# Side-chain swaps in a minibinder against a 4'-phosphopantetheinyl transferase domain-containing protein

The target is a 4'-phosphopantetheinyl transferase domain-containing protein.

Target sequence: MLGNDIVDLGLAKTQSNWRRRNYLDKIFTAEEKLLITSSQKPDEMVWLLWSMKEAAYKIYNRKTGIRSFAPTSLRCIIHPDTNQTFGEVHIEGHTYFTKSDIYTHYLHTIATAEAVHLNCTHIAIYKAPDHLFDYKSTKPGCVSHHGQFLALVYELQS

Starting binder sequence: RPTEEEVLEIGEREAREISERTGSELLEFDPKIFFDDDDIDAVFFSLLFLTEEGNLRSYRVWIDFD

The predicted pose of the binder on its target:
């Protein structure tokens, strides 16, 4: 099982309604807020942590059928010395492993239940995709969209 | 604090306003409802539209009910 989340960083910068309303307390733990405030790029850290929670939650929800979403109960850990690429999300005794790619215009995070599976994926990201593109028929393991970006993640069969 | 029905109505109104403003057509509506105990505390809507140019465009709307 795969989870993902893509963030259009350009659009996120212009949508200040939830950021300026100090939604950090509703979404992030005290430890995560410390990561955000101590970062040289706090906006980027917010979206990194958010995308980790979203990606992991997709797996958790699919496996457990639990419908409540309580972001402060999803605890993110960013692995040291990985340039913010790898991390974990802990949800109700479950652990999910994440891999994130951060670019100028978008950020994309994938999550898996087993760390070894992070390298067994194919990621396809499209900018302003055509509606006639039937991405659902390609049967991706997970799908995320934000702003002008569409991200598809497939399990590799080797 | 709103009911789930009221939250969905808010999301539908937001989608109609975006559709009317941009001339786009709503394709997908995906609410993510946040709870504080048994009360709805916030909602995060993911909305997928078809633009007049025929492209897909996604919006995310955050609403705090405090």
């Amino acid at each position: 099982m795969l989870g993902n989340d893509i963030v259009d960083l350009g659009l996120a910068k212009t949508q200040s309604n939830w950021r300026r309303r100090n939604y950090l307390d509703k979404i992030f733990t005290a430890e995560e807020k410390l990561l955000i405030t101590s970062s040289q790029k706090p906006d980027e850290m917010v979206w990194l942590l958010w995308s980790m929670k979203e990606a992991a939650y997709k797996i958790y929800n699919r496996k457990t059928g639990i419908r409540s979403f309580a972001p402060t109960s999803l605890r993110c850990i960013i692995h040291p010395d990985t340039n913010q690429t790898f991390g974990e999300v802990h949800i109700e005794g479950h652990t999910y492993f994440t891999k994130s790619d951060i670019y100028t215009h978008y950020l994309h995070t994938i999550a898996t239940a087993e760390a070894v599976h992070l390298n067994c994926t194919h990621i396809a990201i499209y900018k302003a995709p055509d509606h006639l593109f039937d991405y659902k028929s390609t049967k991706p393991g997970c799908v995320s969209h934000h702003g002008q970006f569409l991200a598809l993640v497939y399990e590799l069969q080797s | 604090r709103p009911t789930e029905e009221e939250v969905l109505e808010i999301g539908e109104r937001e989608a109609r306003e975006i559709s009317e403003r941009t001339g786009s057509e709503l394709l997908e509506f995906d609410p993510k409802i946040f709870f504080d105990d048994d009360d709805i505390d916030a909602v995060f809507f993911s909305l997928l539209f078809l633009t007049e140019e025929g492209n897909l465009r996604s919006y995310r709307v955050w609403i705090d009910f405090d």

All structures and effects described here are model predictions, and none has been checked by experiment.

## 1. L27Q+L48Y

Compared with the starting design, which serves as the reference, this mutant is predicted to bind worse. Binder Leu48 packs against target His145, while binder Leu27 has no lasting contact. The mutant cannot be placed reliably on the target. A bulkier tyrosine may crowd His145, but the two swaps cannot be judged separately.

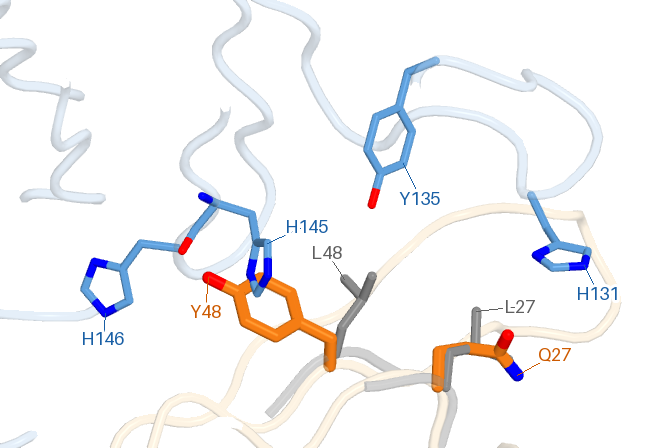
L48Y and L27Q overlaid on the reference pose near target Tyr135 and His145, with old side chains gray, new ones orange and target residues blue. These views use one predicted model apiece and draw its polar contacts as dashes; a bond that most other predictions lack is treated as absent in the text.

## 2. D41E+R60N+D66G

The modelled interface deteriorates, leaving no dependable pose. In the reference, binder Asp41 and Asp66 form salt bridges with target Lys26. Binder Arg60 pairs with target Asp5, hydrogen-bonds to the backbone of Ile6 and His145, and lies against His146. The swaps remove charges of both signs, and either loss could matter.

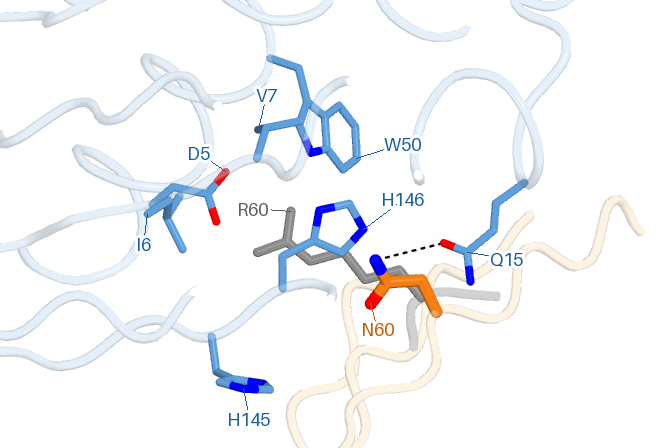
R60N beside target Asp5, Ile6, His145 and His146.

## 3. S58Q

This swap is expected to hurt. Binder Ser58 nestles against target His145, His146 and Gly147, hydrogen-bonding to His145 and pairing backbones with Gly147. Glutamine can also form hydrogen bonds, yet the mutant's position becomes uncertain. The likely problem is its length, where the two backbones run so close.

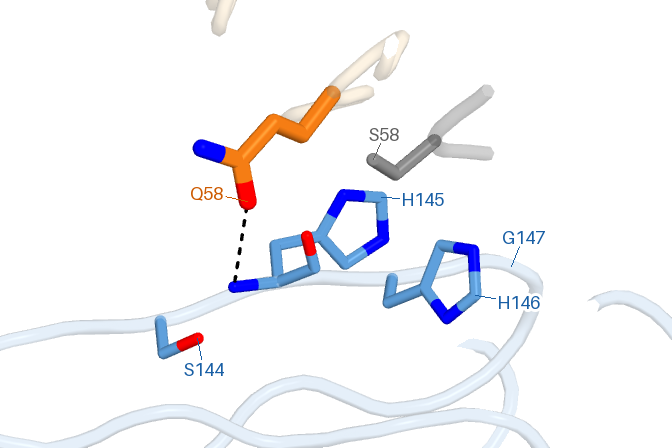
S58Q with target Ser144, His145, His146 and Gly147.

## 4. E28Q+D41L+R60H

Computed binding goes down, and no convincing complex emerges. Binder Glu28 hydrogen-bonds to target Tyr135 and forms a salt bridge with Lys136. The swaps neutralize both it and binder Asp41, the partner of target Lys26, and replace Arg60 with a shorter, mostly uncharged ring. Lost charge pairing is a plausible shared cause.

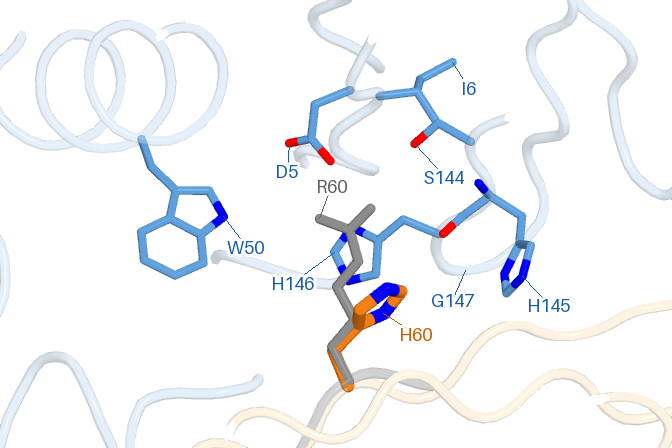
R60H overlaid on the reference pose, near target Asp5, Ile6 and His146.

## 5. D41E+L48N

The pair is predicted to be deleterious, and the binding mode is unresolved. Glutamate keeps the charge facing target Lys26 but extends its reach, while asparagine offers target His145 a polar amide in place of leucine's hydrocarbon surface. Either could be responsible.

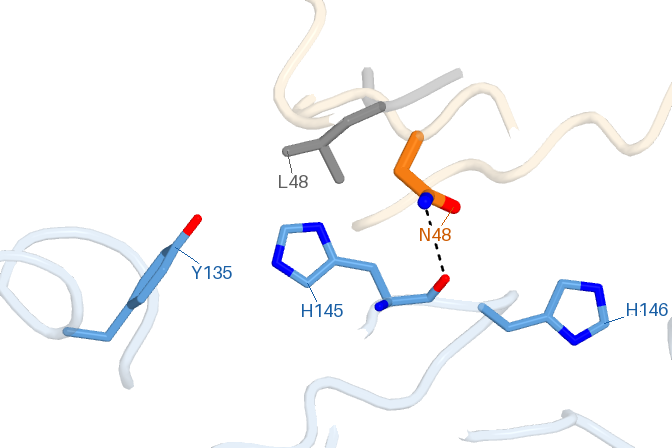
L48N near target Tyr135, His145 and His146.

## 6. R60G

On its own, this swap is expected to hurt, and the binder loses its defined placement. Glycine has nothing to replace the guanidinium group that engages target Asp5 and the nearby backbone, and it may also loosen the binder's strand. The result suggests that losing Arg60 contributed in mutants 2 and 4.

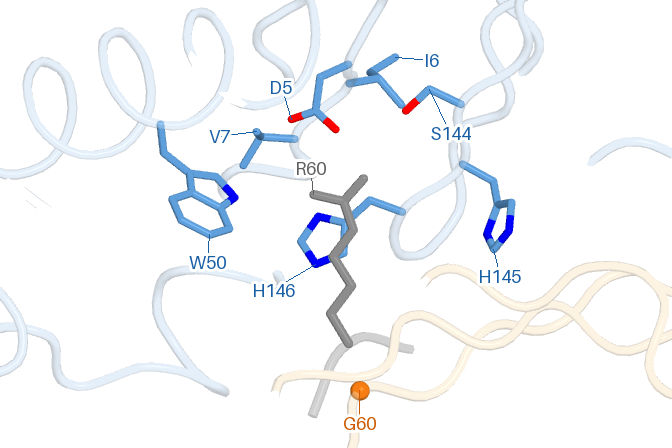
R60G with target Asp5, Ile6, Ser144, His145 and His146.

## 7. F65Y

The swap is predicted to be neutral and is not kept. Binder Phe65 sits in a loop with no persistent target contact, and tyrosine only grazes target Lys26. Binder Asp41 gains a backbone hydrogen bond to that lysine, without evident benefit.

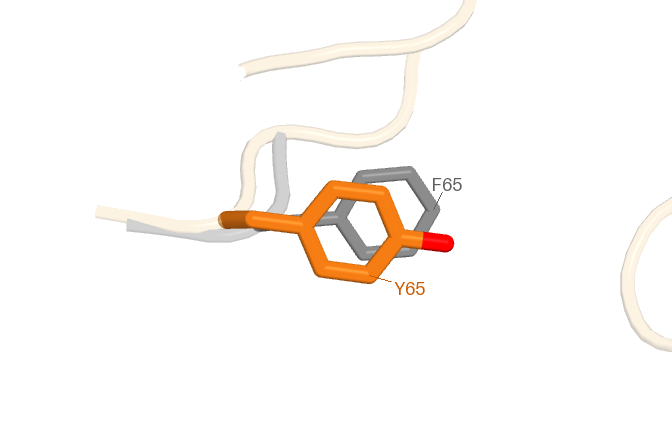
F65Y, with no target residue near enough to be drawn.

## 8. K32R+L56S+S58R

This mutant is predicted to bind worse and has no trustworthy pose. Binder Lys32 pairs with target Glu54 and rests on Phe69. Binder Leu56 covers target Pro129 and His131, and its backbone bonds to Pro129. Serine offers less nonpolar cover, and arginine at 58 may be too large, as glutamine seemed to be. No single swap can be blamed.

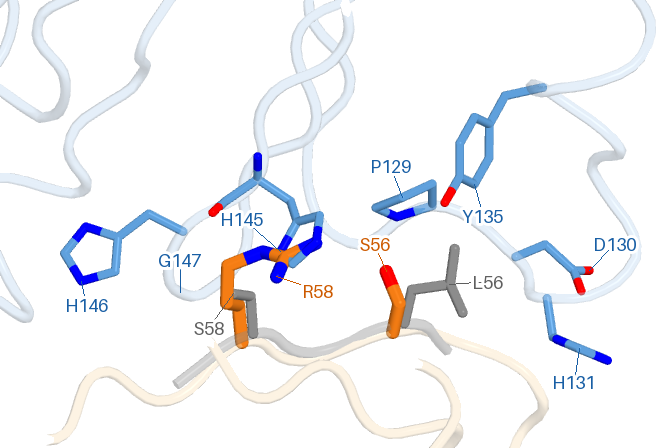
S58R and L56S overlaid on the reference pose, near target Pro129, His131, His145 and Gly147.

## 9. E28W+F35I+L56H

Computed binding falls, and the model cannot settle on an arrangement. Tryptophan removes the charge facing target Lys136, and histidine brings polarity to the binder's contact with target Pro129 and His131. Binder Phe35 only brushes target Phe69, so its replacement is a less obvious suspect.

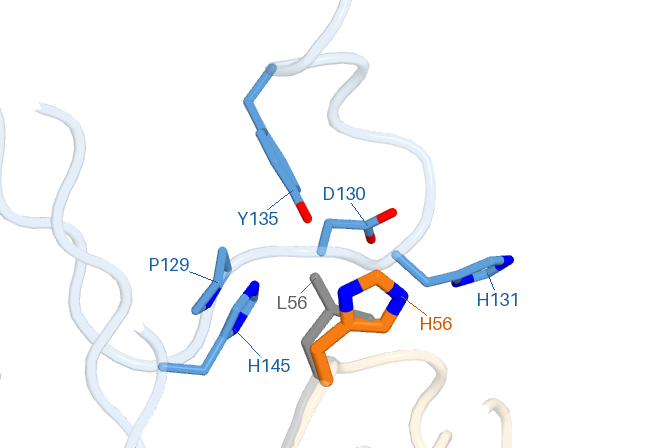
L56H beside target Pro129, Asp130 and His131.

## 10. E28D

Even this conservative swap is predicted to be deleterious, with no reliable placement of the binder. Aspartate keeps the charge but is one methylene shorter, which may put target Tyr135 and Lys136 out of reach. It is also generally less suited to a strand.

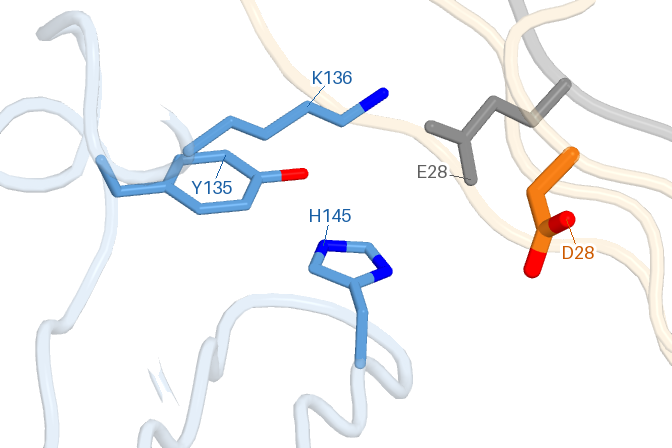
E28D near target Tyr135, Lys136 and His145.

## 11. S58A

The modelled interface improves, and this mutant becomes the reference. Binder Ala58 gives up serine's hydrogen bonds to target His145 but still packs against His145 and His146 and pairs backbones with Gly147. A snug fit apparently matters more than the hydroxyl, whose bonds may not repay the cost of shedding water.

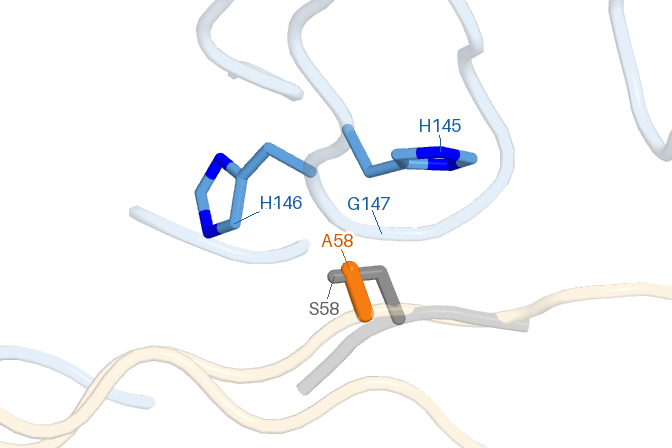
S58A against target His145, His146 and Gly147.

## 12. A58N+R60Q

Computed binding drops sharply, and the pose becomes indeterminate. Asparagine adds bulk where binder Ala58 fits closely. Glutamine lacks the charge that Arg60 presents to target Asp5, and may not sustain its hydrogen bonds, which now also reach target Ser144. Both positions have already appeared sensitive.

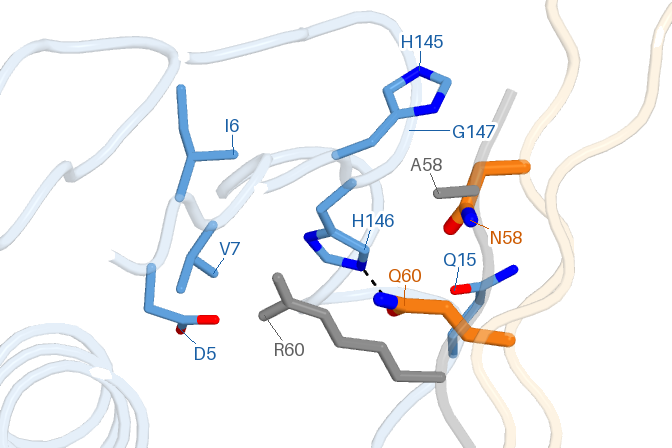
R60Q and A58N near target Asp5, Ile6, His145, His146 and Gly147.

## 13. F34Y+W62D

The mutant is predicted to bind far worse, with no credible docking. Binder Phe34 lies on target Phe69 and Pro71, and binder Trp62 on target Tyr23 and Ile27. Adding a hydroxyl and a small charged group to these largely nonpolar contacts could be costly, though their shares are unknown.

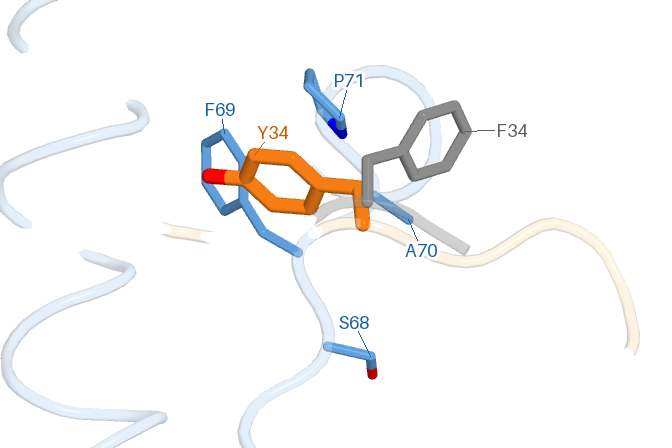
F34Y overlaid on the reference pose, beside target Ser68, Phe69 and Pro71.

## 14. F34M+W62Y

The modelled interface improves greatly, making this the new reference. Binder Met34 keeps target Phe69 and Pro71 and also reaches Lys26, while binder Tyr62 holds target Tyr23 but not Ile27. Binder Phe44 now packs against target Ile27 and Phe69, and Asp41 stops packing on Lys26. A flexible chain and a smaller ring may let the patch settle more closely, but the credit belongs to the pair.

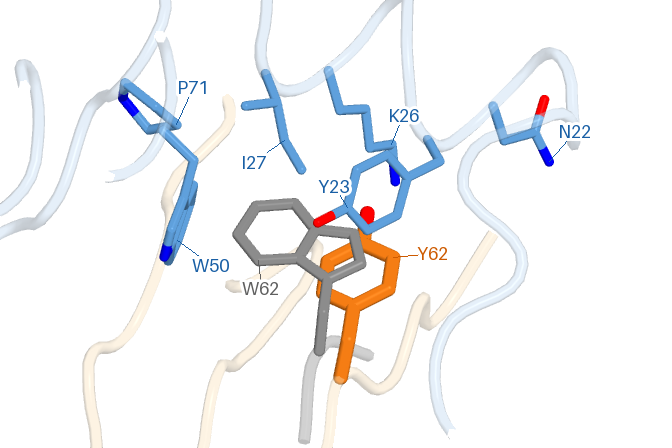
W62Y among target Tyr23, Lys26, Ile27 and Trp50.

## 15. L50Y+D64T

These swaps are expected to hurt severely, and the complex is no longer well defined. Binder Leu50 packs on target His131, where tyrosine may be too bulky. Binder Asp64 hydrogen-bonds to target Asn22 and forms a salt bridge with Lys26, which threonine cannot do. The effects are not separable.

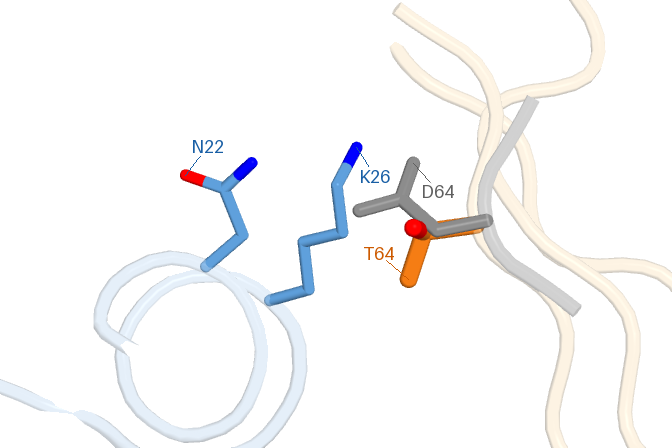
D64T beside target Asn22 and Lys26.

## 16. Y62H

Computed binding goes down. Binder His62 still packs against target Tyr23, but binder Tyr59 loses contact with target Gln15, and Asp64 loses its hydrogen bond to target Asn22. The smaller, more polar ring may support this region less well.

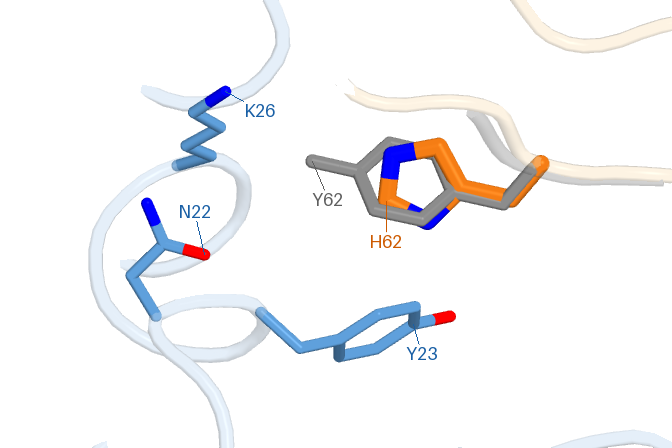
Y62H near target Asn22, Tyr23 and Lys26.

## 17. K32L+A42V+A58V

This combination is predicted to be strongly deleterious and yields no secure pose. Leucine cannot reproduce the salt bridge from binder Lys32 to target Glu54, even if it could pack on Tyr57 and Phe69 as the lysine does. Branched valine may overfill position 58, while binder Ala42 only skims target Lys26. Any of the swaps could contribute.

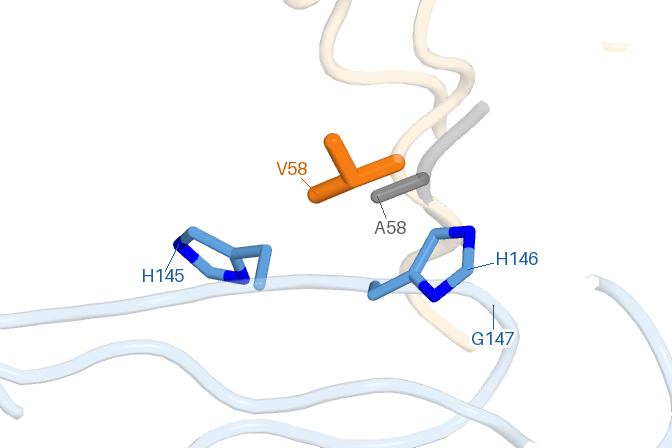
A58V overlaid on the reference pose, against target His145, His146 and Gly147.

## 18. L50S+D64E

Computed binding is essentially unchanged, so the reference stays. Binder Ser50 keeps contact with target His131 and adds a hydrogen bond to it. Binder Glu64 still touches target Lys26 but lacks the salt bridge and the bond to Asn22. The binder's Met34, Gly54 and Tyr59 also lose contacts, with target Lys26, His131 and Gln15 respectively. Gains and losses may cancel, or these contacts may matter little.

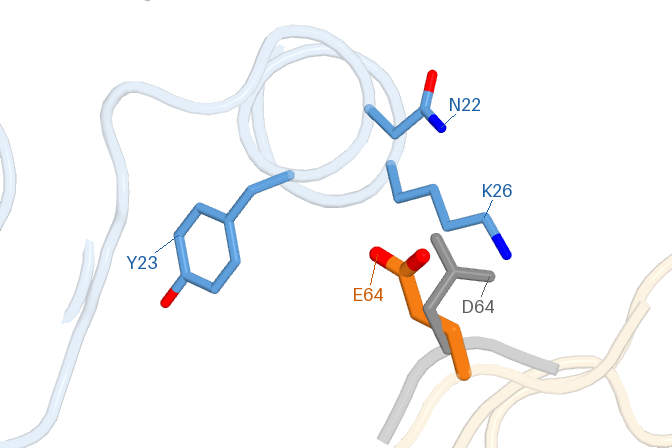
D64E near target Asn22, Tyr23 and Lys26.

## 19. F35Y+F44V+L50V

The mutant is predicted to bind better and becomes the reference. Binder Val44 keeps target Trp50 but gives up phenylalanine's contacts with Tyr23, Ile27 and Phe69. Binder Val50 still meets target His131, Tyr35 only lightly touches target Ser68 and Phe69, and Asp41 again packs on target Lys26. The contacts do not readily explain the gain, although valine's preference for strands may help.

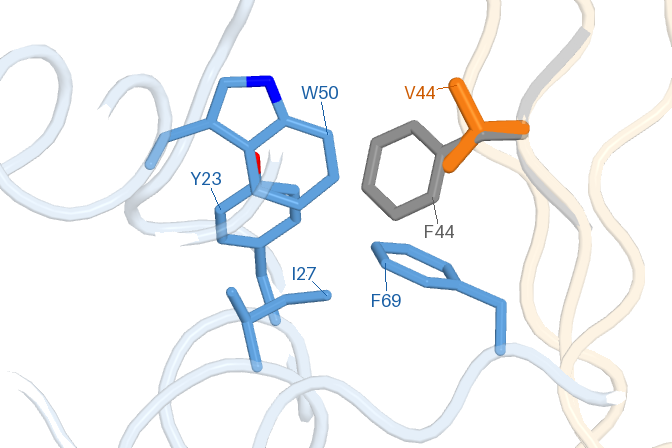
F44V with target Tyr23, Ile27, Trp50 and Phe69.

## The final design

Mutant 19 is the best overall. It carries F34M+F35Y+F44V+L50V+S58A+W62Y and is predicted to bind far better than the starting design, with a confidently modelled interface.

Final binder sequence: RPTEEEVLEIGEREAREISERTGSELLEFDPKIMYDDDDIDAVVFSLLFVTEEGNLRAYRVYIDFD

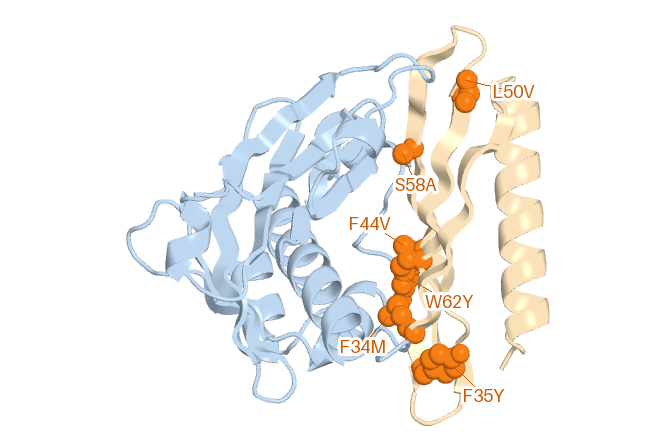
The final complex, with the target pale blue, the binder pale orange and side chains that differ from the start as orange spheres.

## What this target wants

The predictions favor a binder strand whose backbone, at positions 54, 56 and 58, pairs with target His131, Pro129 and Gly147. Single swaps give the firmest guidance: tiny alanine at 58, arginine at 60 facing target Asp5, glutamate rather than aspartate at 28 facing target Lys136, and tyrosine rather than histidine at 62 against target Tyr23.

Other preferences rest on combined swaps. Binder Met34 and Val44 suit the nonpolar patch of target Ile27, Trp50, Phe69 and Pro71. The best design retains leucines at 48 and 56 against target His145 and Pro129, Lys32 opposite target Glu54, and aspartates around target Lys26. Position 50 accommodates compact side chains beside target His131.

The models argue against enlarging position 58, stripping or shortening the charged side chains at 28 and 60, and putting small polar groups at 62. They do not reward contacts for their own sake, since a closer fit can apparently outweigh a lost hydrogen bond.